# Changing a nanobody at the surface of a DUF4160 protein

Our starting design is a nanobody, modelled with its framework and binding loops against a bacterial DUF4160 domain-containing protein. Structures and binding outcomes alike are computational estimates, and none has been measured.

Here is the target: MPRISMFFGIVVYMYYDDHKPPHFHASYEGLEAMFDFEGNLIKGFMLIRAQKLIKEWCSLHKKELKENWESARESKPLNWVEPLR

And here is the nanobody: EVQLQESGGGLVQAGGSLRLSCAASGSTSSIKNTGWYRQAPGKQREVVAVILDNGRTDYVDSVKGRFTISRDNAKNTVYLQMNSLKPEDTAVYYCNVHLRRPGLDNEWGKGTLVTVSS

Here is the predicted structure of the unmutated complex.
């Protein structure tokens, strides 16, 4: 399960063999949730600060998230996405 | 299976109050954490308030001091008390429950509309 970013205690990762719709996973303080590339929570649970930071990060990196999703479907290496500052 | 029914939405003047309810039925012992989300016209859905299994609560900054999330376990109901309402609180409000089982499993309510007039 490759990590694709990390910021403010949030770890972001993407699975190679996941099904649609396109998404990534994030963990924070022992909690895990799935998010779409708009940063909307799909499944799981996440504290509000982490949800806000994830949504902000997605707004900056939506193209890179889509590229990683396509690379994962082709079993290609994923790229590190610039952390939120 | 868990089913959720929101209620309590409506039209209210700015400065007013509403109390939203999210009543759960079915396999309610599987509910771990609950959140209230809202989606304003033309905007993305955002988290408003959460209550964890251990009773911890948290709120988005824009509603702190005005909104209170609480839980009545006997009624399997989570509430959002919304005071000092502002026009910017106008949205469809949804409840979401996170379930106690392996994996990431949730149920969403259908939503209840809150309209705050100036």
């Amino acid at each position: 399960m490759p990590r694709i970013s990390m910021f403010f205690g949030i770890v972001v990762y993407m699975y190679y063999d996941d099904h649609k719709p396109p998404h990534f996973h994030a963990s924070y303080e022992g909690l895990e949730a799935m998010f779409d590339f708009e940063g909307n929570l799909i499944k799981g649970f996440m504290l509000i600060r982490a949800q806000k930071l994830i949504k902000e990060w997605c707004s900056l990196h939506k193209k890179e998230l889509k590229e990683n999703w396509e690379s994962a479907r082709e079993s290609k290496p994923l790229n590190w996405v610039e952390p939120l500052r | 299976e868990v089913q959720l029914q929101e209620s309590g939405g409506g039209l209210v003047q700015a400065g007013g109050s509403l109390r939203l309810s999210c009543a759960a039925s079915g396999s309610t012992s599987s509910i771990k954490n609950t959140g209230w989300y809202r989606q304003a016209p033309g905007k993305q859905r955002e988290v408003v308030a959460v209550i964890l299994d251990n009773g911890r609560t948290d709120y988005v900054d824009s509603v702190k001091g005005r909104f209170t999330i609480s839980r009545d376990n006997a009624k399997n109901t989570v509430y959002l008390q919304m005071n000092s309402l502002k026009p910017e609180d106008t949205a469809v409000y949804y409840c979401n429950v996170h379930l106690r089982r392996p994996g990431l499993d949730n149920e969403w309510g259908k939503g209840t509309l809150v309209t705050v007039s100036s």

We number each chain sequentially, without an antibody numbering scheme.

The binder sits across a target loop and the helix that follows it. Its N33 in CDR1, V50 and L52 in CDR2, and H98 in CDR3 gather around target F45, while binder V47, V50 and D58 meet target I48. CDR3 also covers target K43 and G44 and reaches a neighbouring strand. From the framework, Y37 hydrogen-bonds to target Q51, and Q44 to target E38 and K55.

Each change is made in the binder, and each variant is compared with the parent sequence, meaning the best design so far.

## N33->W

We begin in CDR1, where the small, polar N33 rests against target F45. Per the calculation, N33->W appears to compromise binding severely. The model finds no reliable placement for the variant. Pairing aromatic rings often helps an interface, but tryptophan may need more room than this spot offers.

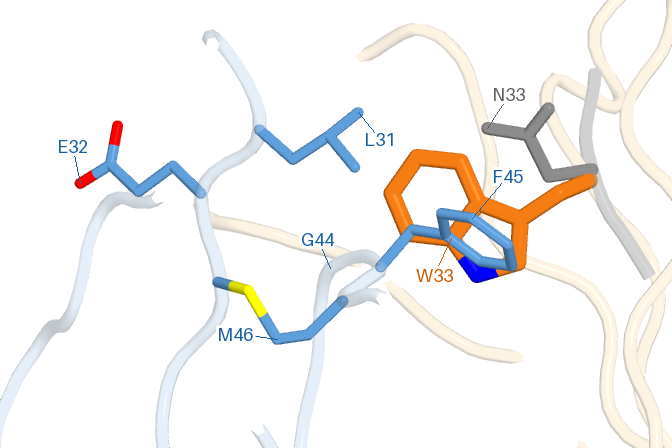
N33->W is overlaid on the parent's pose near target G44, F45 and M46, with the old side chain gray, the new one orange and target residues blue. The close-ups each come from a single predicted structure, whose polar contacts are dashed; the discussion ignores those that don't recur across predictions.

## D58->I

In CDR2, D58 lies against I48 of the target helix. D58->I makes predicted binding much weaker, and the complex has no dependable pose. Isoleucine looks like a natural partner for isoleucine, but a branched hydrocarbon may fit poorly here, or the polar group may be missed.

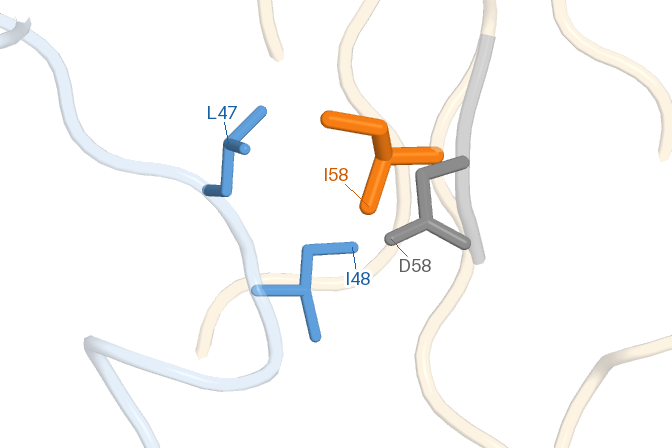
D58->I is overlaid on the parent's pose beside target L47 and I48.

## N106->Q

Over in CDR3, N106 touches target K43 and G44 and hydrogen-bonds to the G44 backbone. N106->Q likely disfavors complex formation, by a wide margin. We get no trustworthy arrangement to inspect. Glutamine keeps the amide but adds a carbon, which could carry it past its backbone partner.

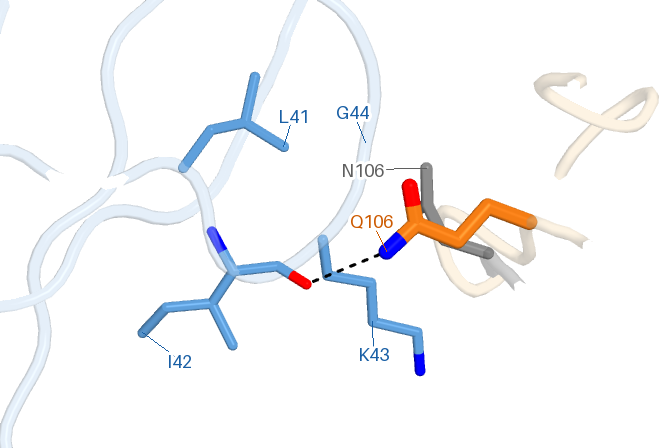
N106->Q is shown with target L41, I42, K43 and G44.

## Y59->T + H98->L

Binder Y59 only grazes target I48, while H98 lies against target G44 and F45. The sequence containing Y59->T + H98->L is predicted to bind with about the same tightness, so the parent stays. T59 remains peripheral, L98 covers the same residues as histidine, and binder V60 now meets target I48. Position 98 may mainly need to fill space, which leucine also does.

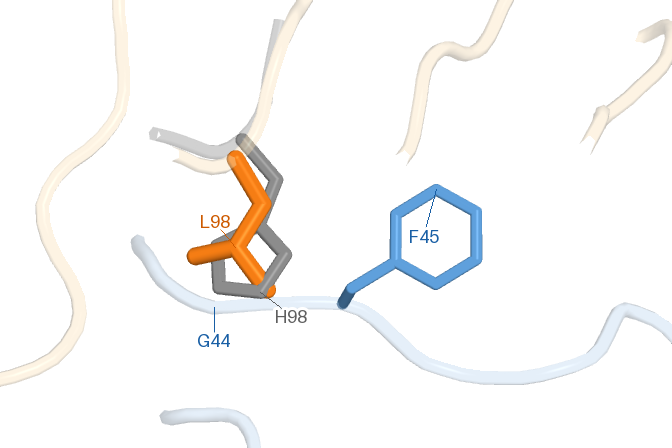
H98->L is shown against target G44 and F45.

## Y59->R + N106->Y

Here we change the peripheral Y59 together with N106, the partner of the target's G44 backbone. Applied to this binder, Y59->R + N106->Y is predicted to be detrimental.

R59 still only brushes target I48. Y106 contacts target I42 and K43, and its hydrogen bond goes to the I42 backbone. Binder V60 gains target I48, and binder D61 forms a salt bridge with target K52. However, binder H98 leaves target G44, and binder R45 loses its backbone hydrogen bond to target K55. The bulky ring may shift the fit, though we cannot separate the two changes.

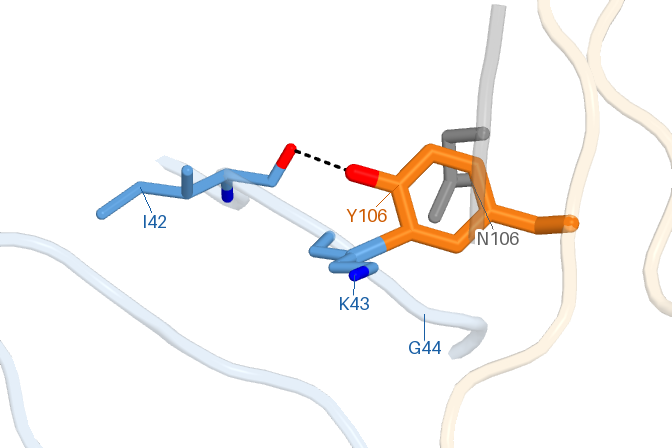
N106->Y is shown with target I42, K43 and G44.

## D58->M

We return to D58, beside target I48. In the model, D58->M appears to compromise binding heavily, leaving no convincing pose. Methionine is flexible and unbranched, so branching alone seems unlikely to explain the isoleucine result. Both replacements remove a polar group.

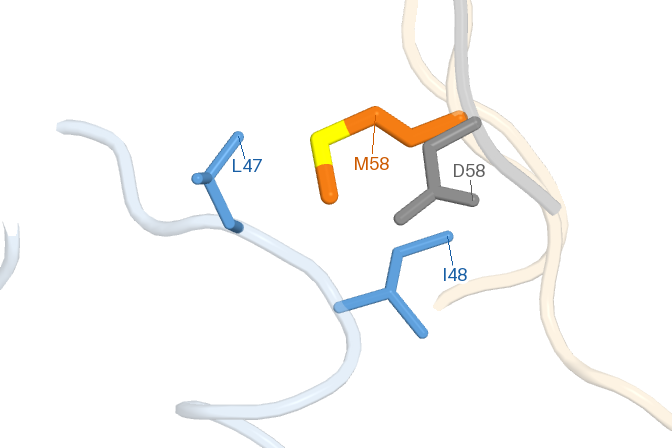
D58->M is overlaid on the parent's pose next to target L47 and I48.

## V50->A + R56->K

In CDR2, V50 touches target F45 and I48, and R56 skims target L47. V50->A + R56->K makes predicted binding essentially no different, and we keep the parent.

Alanine retains F45 but loses I48, and K56 has no lasting contact. Meanwhile, binder V60 meets target I48, and D58 hydrogen-bonds to that residue's backbone. These gains may offset the smaller side chain.

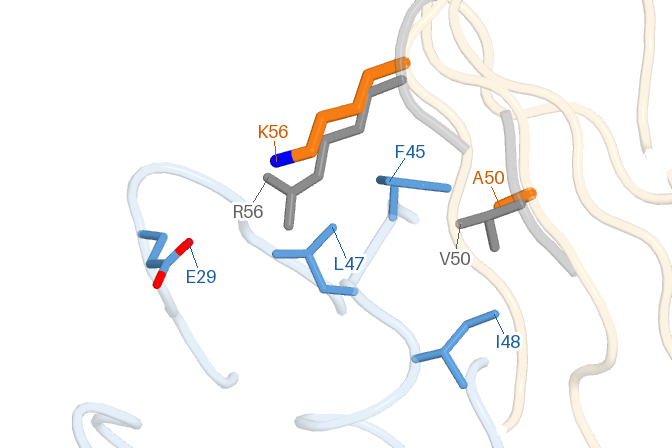
V50->A + R56->K is shown with target E29, F45, L47 and I48.

## N33->F + D105->S

Binder N33 sits against target F45, whereas D105 in CDR3 has no persistent partner on the target. N33->F + D105->S likely disfavors complex formation strongly. No reliable pose emerges. Crowding at position 33 would agree with the tryptophan result, but the serine could also contribute by altering CDR3.

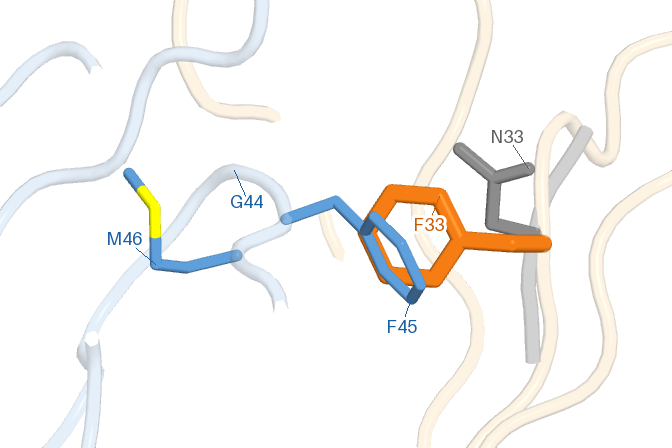
N33->F is overlaid on the parent's pose near target G44, F45 and M46.

## R56->G

Now we remove the side chain of R56, which only skirts target L47. The sequence containing R56->G is expected to bind about as tightly as the parent, which we retain. Glycine makes no consistent contact, suggesting that the arginine adds little at this edge.

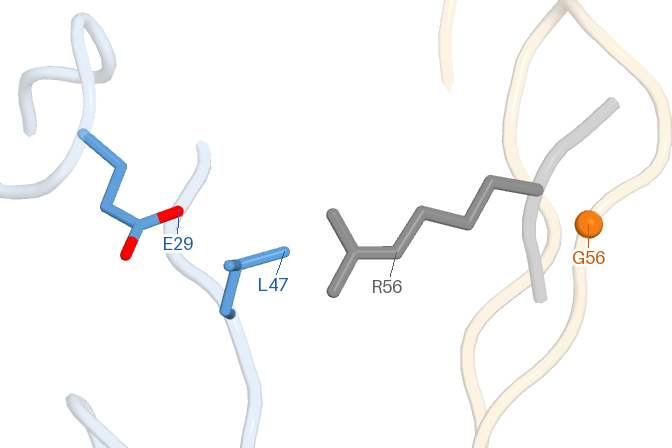
R56->G is shown near target E29 and L47.

## L52->F

Binder L52, in CDR2, is another of the residues around target F45. Applied to this binder, L52->F is predicted to be beneficial. Phenylalanine keeps F45 and also reaches target L47, so its broad ring probably buries more hydrophobic surface. This variant becomes the parent sequence.

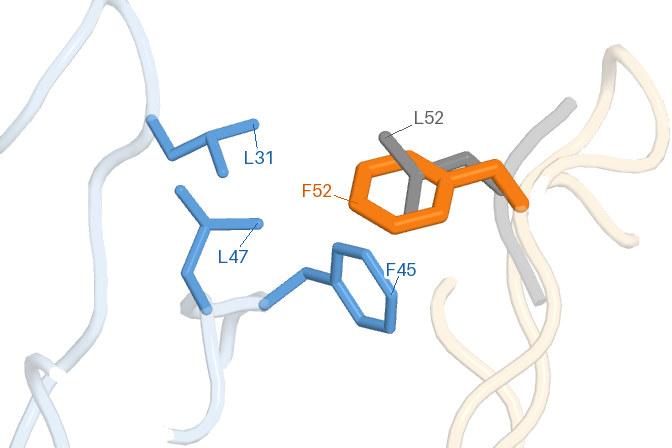
L52->F is shown with target L31, F45 and L47.

## V50->L

With F52 in place, consider V50, which contacts target F45 and I48. By our estimate, V50->L appears to boost binding.

Leucine keeps both partners and adds target L47. Binder F52 now reaches target L31, while D58 touches target L47 and hydrogen-bonds to the I48 backbone. The extra carbon seems to fill spare room and help its neighbours settle. We carry L50 forward with F52.

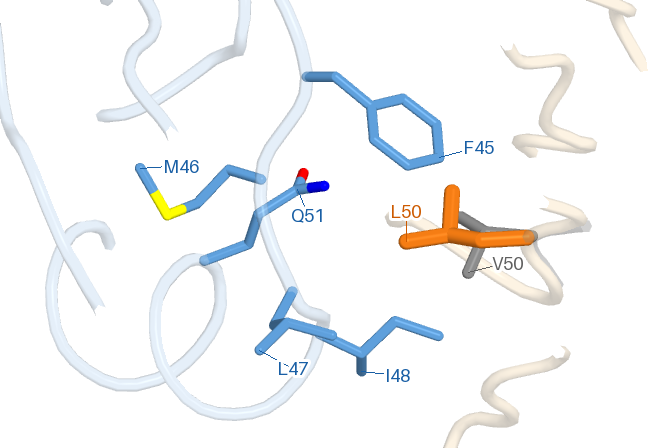
V50->L is shown among target F45, M46, L47, I48 and Q51.

## D58->Y

In this parent, D58 contacts target L47 and I48 and holds that hydrogen bond to the I48 backbone. D58->Y makes computed binding far weaker, with no credible placement of the binder. Tyrosine can hydrogen-bond, but its hydroxyl sits beyond a large, rigid ring, probably the wrong shape for this site.

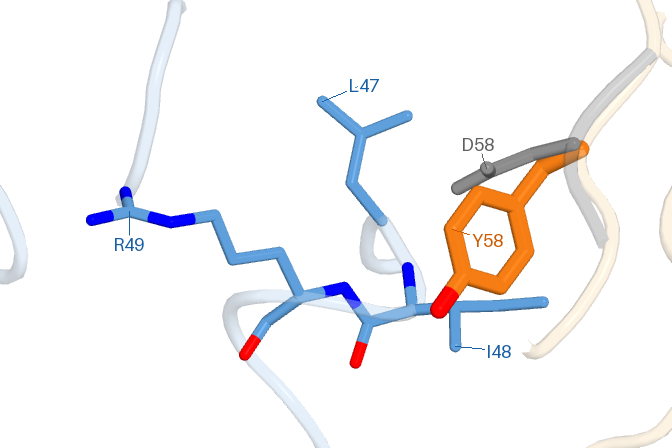
D58->Y is overlaid on the parent's pose beside target L47, I48 and R49.

## L50->V + L104->G

Binder L50 spans target F45, L47 and I48. In CDR3, L104 bridges target E32, A33 and M34 on the strand and K43 and G44 on the loop. L50->V + L104->G likely disfavors complex formation substantially.

Both V50 and D58 lose target L47. G104 leaves the strand and barely reaches the loop, although the backbone of binder G103 gains a hydrogen bond to target K43. Restoring valine undoes an earlier gain, and stripping away the leucine at 104 probably adds to the cost.

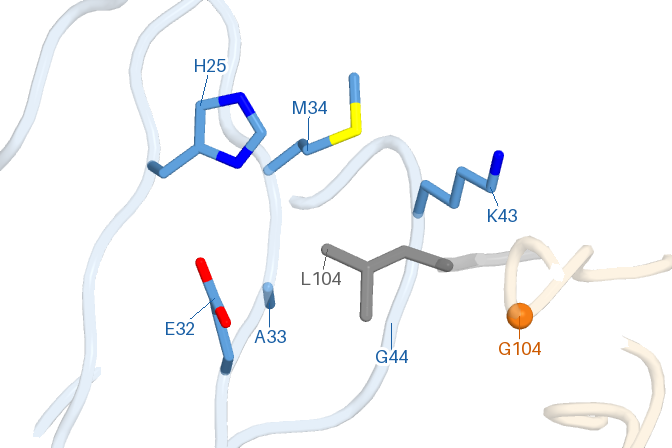
L104->G is shown with target H25, E32, A33, M34, K43 and G44.

## D58->L + H98->N

These changes touch both sides of the patch: D58 at target L47 and I48, and H98 at target G44 and F45. The sequence containing D58->L + H98->N is predicted to bind much more loosely, and its pose is uncertain. Leucine resembles the other nonpolar replacements at 58, but the smaller asparagine at 98 may share responsibility.

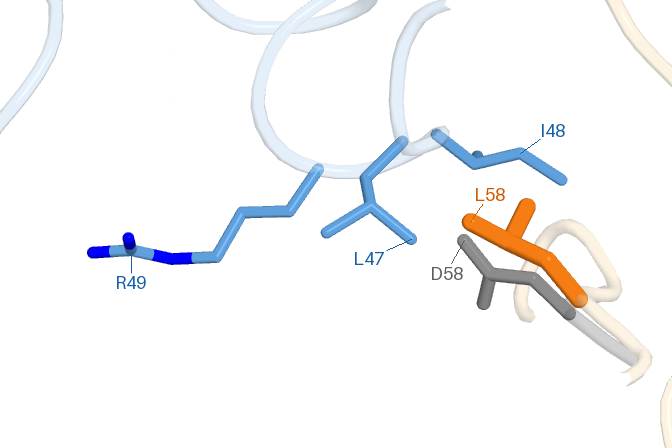
D58->L is overlaid on the parent's pose near target L47, I48 and R49.

## L50->F

Next comes L50 alone, lying against target F45, L47 and I48. Applied to this binder, L50->F is predicted to be highly detrimental. The model cannot place the variant with confidence. The space that accepts alanine, valine and leucine is probably too tight for a ring.

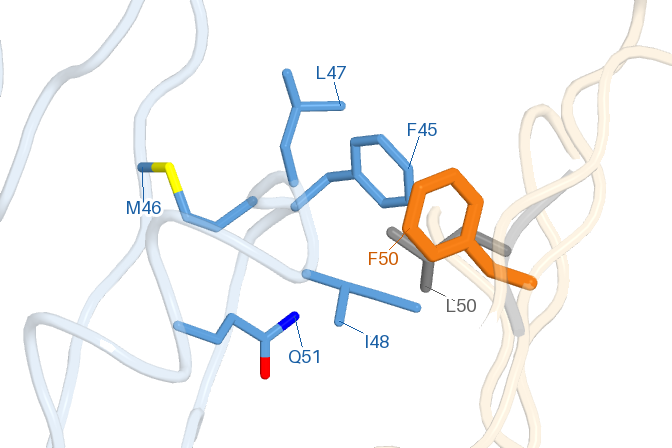
L50->F is shown with target F45, M46, L47, I48 and Q51.

## D58->Q + Y59->K

Binder D58 touches target L47 and I48 and bonds to the I48 backbone, while Y59 makes only glancing contact with I48. Per the model, D58->Q + Y59->K appears to boost binding, and both changes are kept.

Glutamine preserves the aspartate's contacts, including the hydrogen bond, and K59 stays peripheral. Framework W108 gains a hydrogen bond to the target's I42 backbone, while L50 loses target L47 and F52 loses target L31. A slender polar side chain seems to suit position 58, but the contacts do not clearly explain the gain, and neither change can take sole credit.

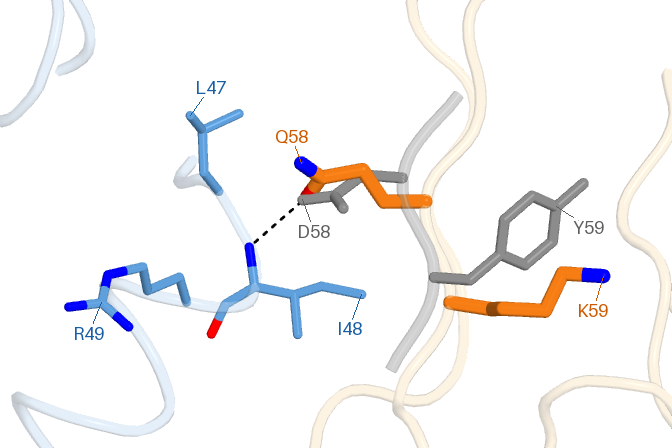
D58->Q + Y59->K is shown with target L47, I48 and R49.

## What this target wants

The best design overall carries V50->L + L52->F + D58->Q + Y59->K. Its modelled interface is confident, and it is predicted to bind far better than the starting design.

Here is its sequence: EVQLQESGGGLVQAGGSLRLSCAASGSTSSIKNTGWYRQAPGKQREVVALIFDNGRTQKVDSVKGRFTISRDNAKNTVYLQMNSLKPEDTAVYYCNVHLRRPGLDNEWGKGTLVTVSS

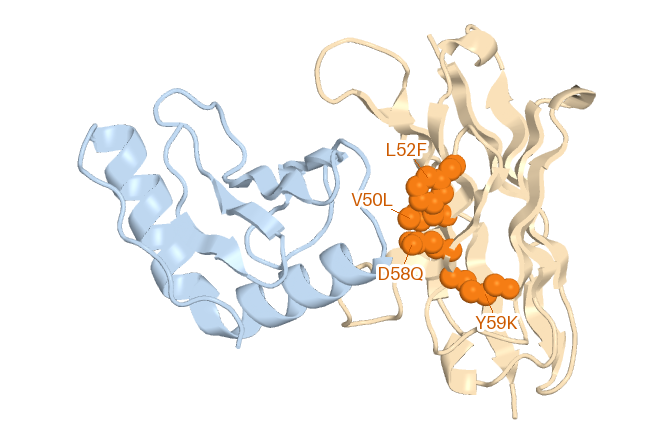
The final complex has the target in pale blue, the binder in pale orange and the side chains that differ from the start as orange spheres.

The predictions favor well-fitted hydrophobic cover over target F45, L47 and I48, with leucine at binder position 50 and phenylalanine at 52. Beside them, position 58 suits a slender polar residue that can reach the I48 backbone, such as aspartate or glutamine.

They also favor keeping the compact N33 against target F45, N106 at the target's G44 backbone and, less certainly, L104 across the strand and loop. Position 98 seems to accept histidine or leucine, and the marginal positions 56 and 59 look tolerant. The framework contacts to target E38, Q51 and K55 persist in the final design, though the binder residues making them were never varied.

What the predictions discourage is a large ring at 33 or 50, a nonpolar or aromatic residue at 58, and a longer side chain at 106. Added bulk seems to pay only where this surface has room for it.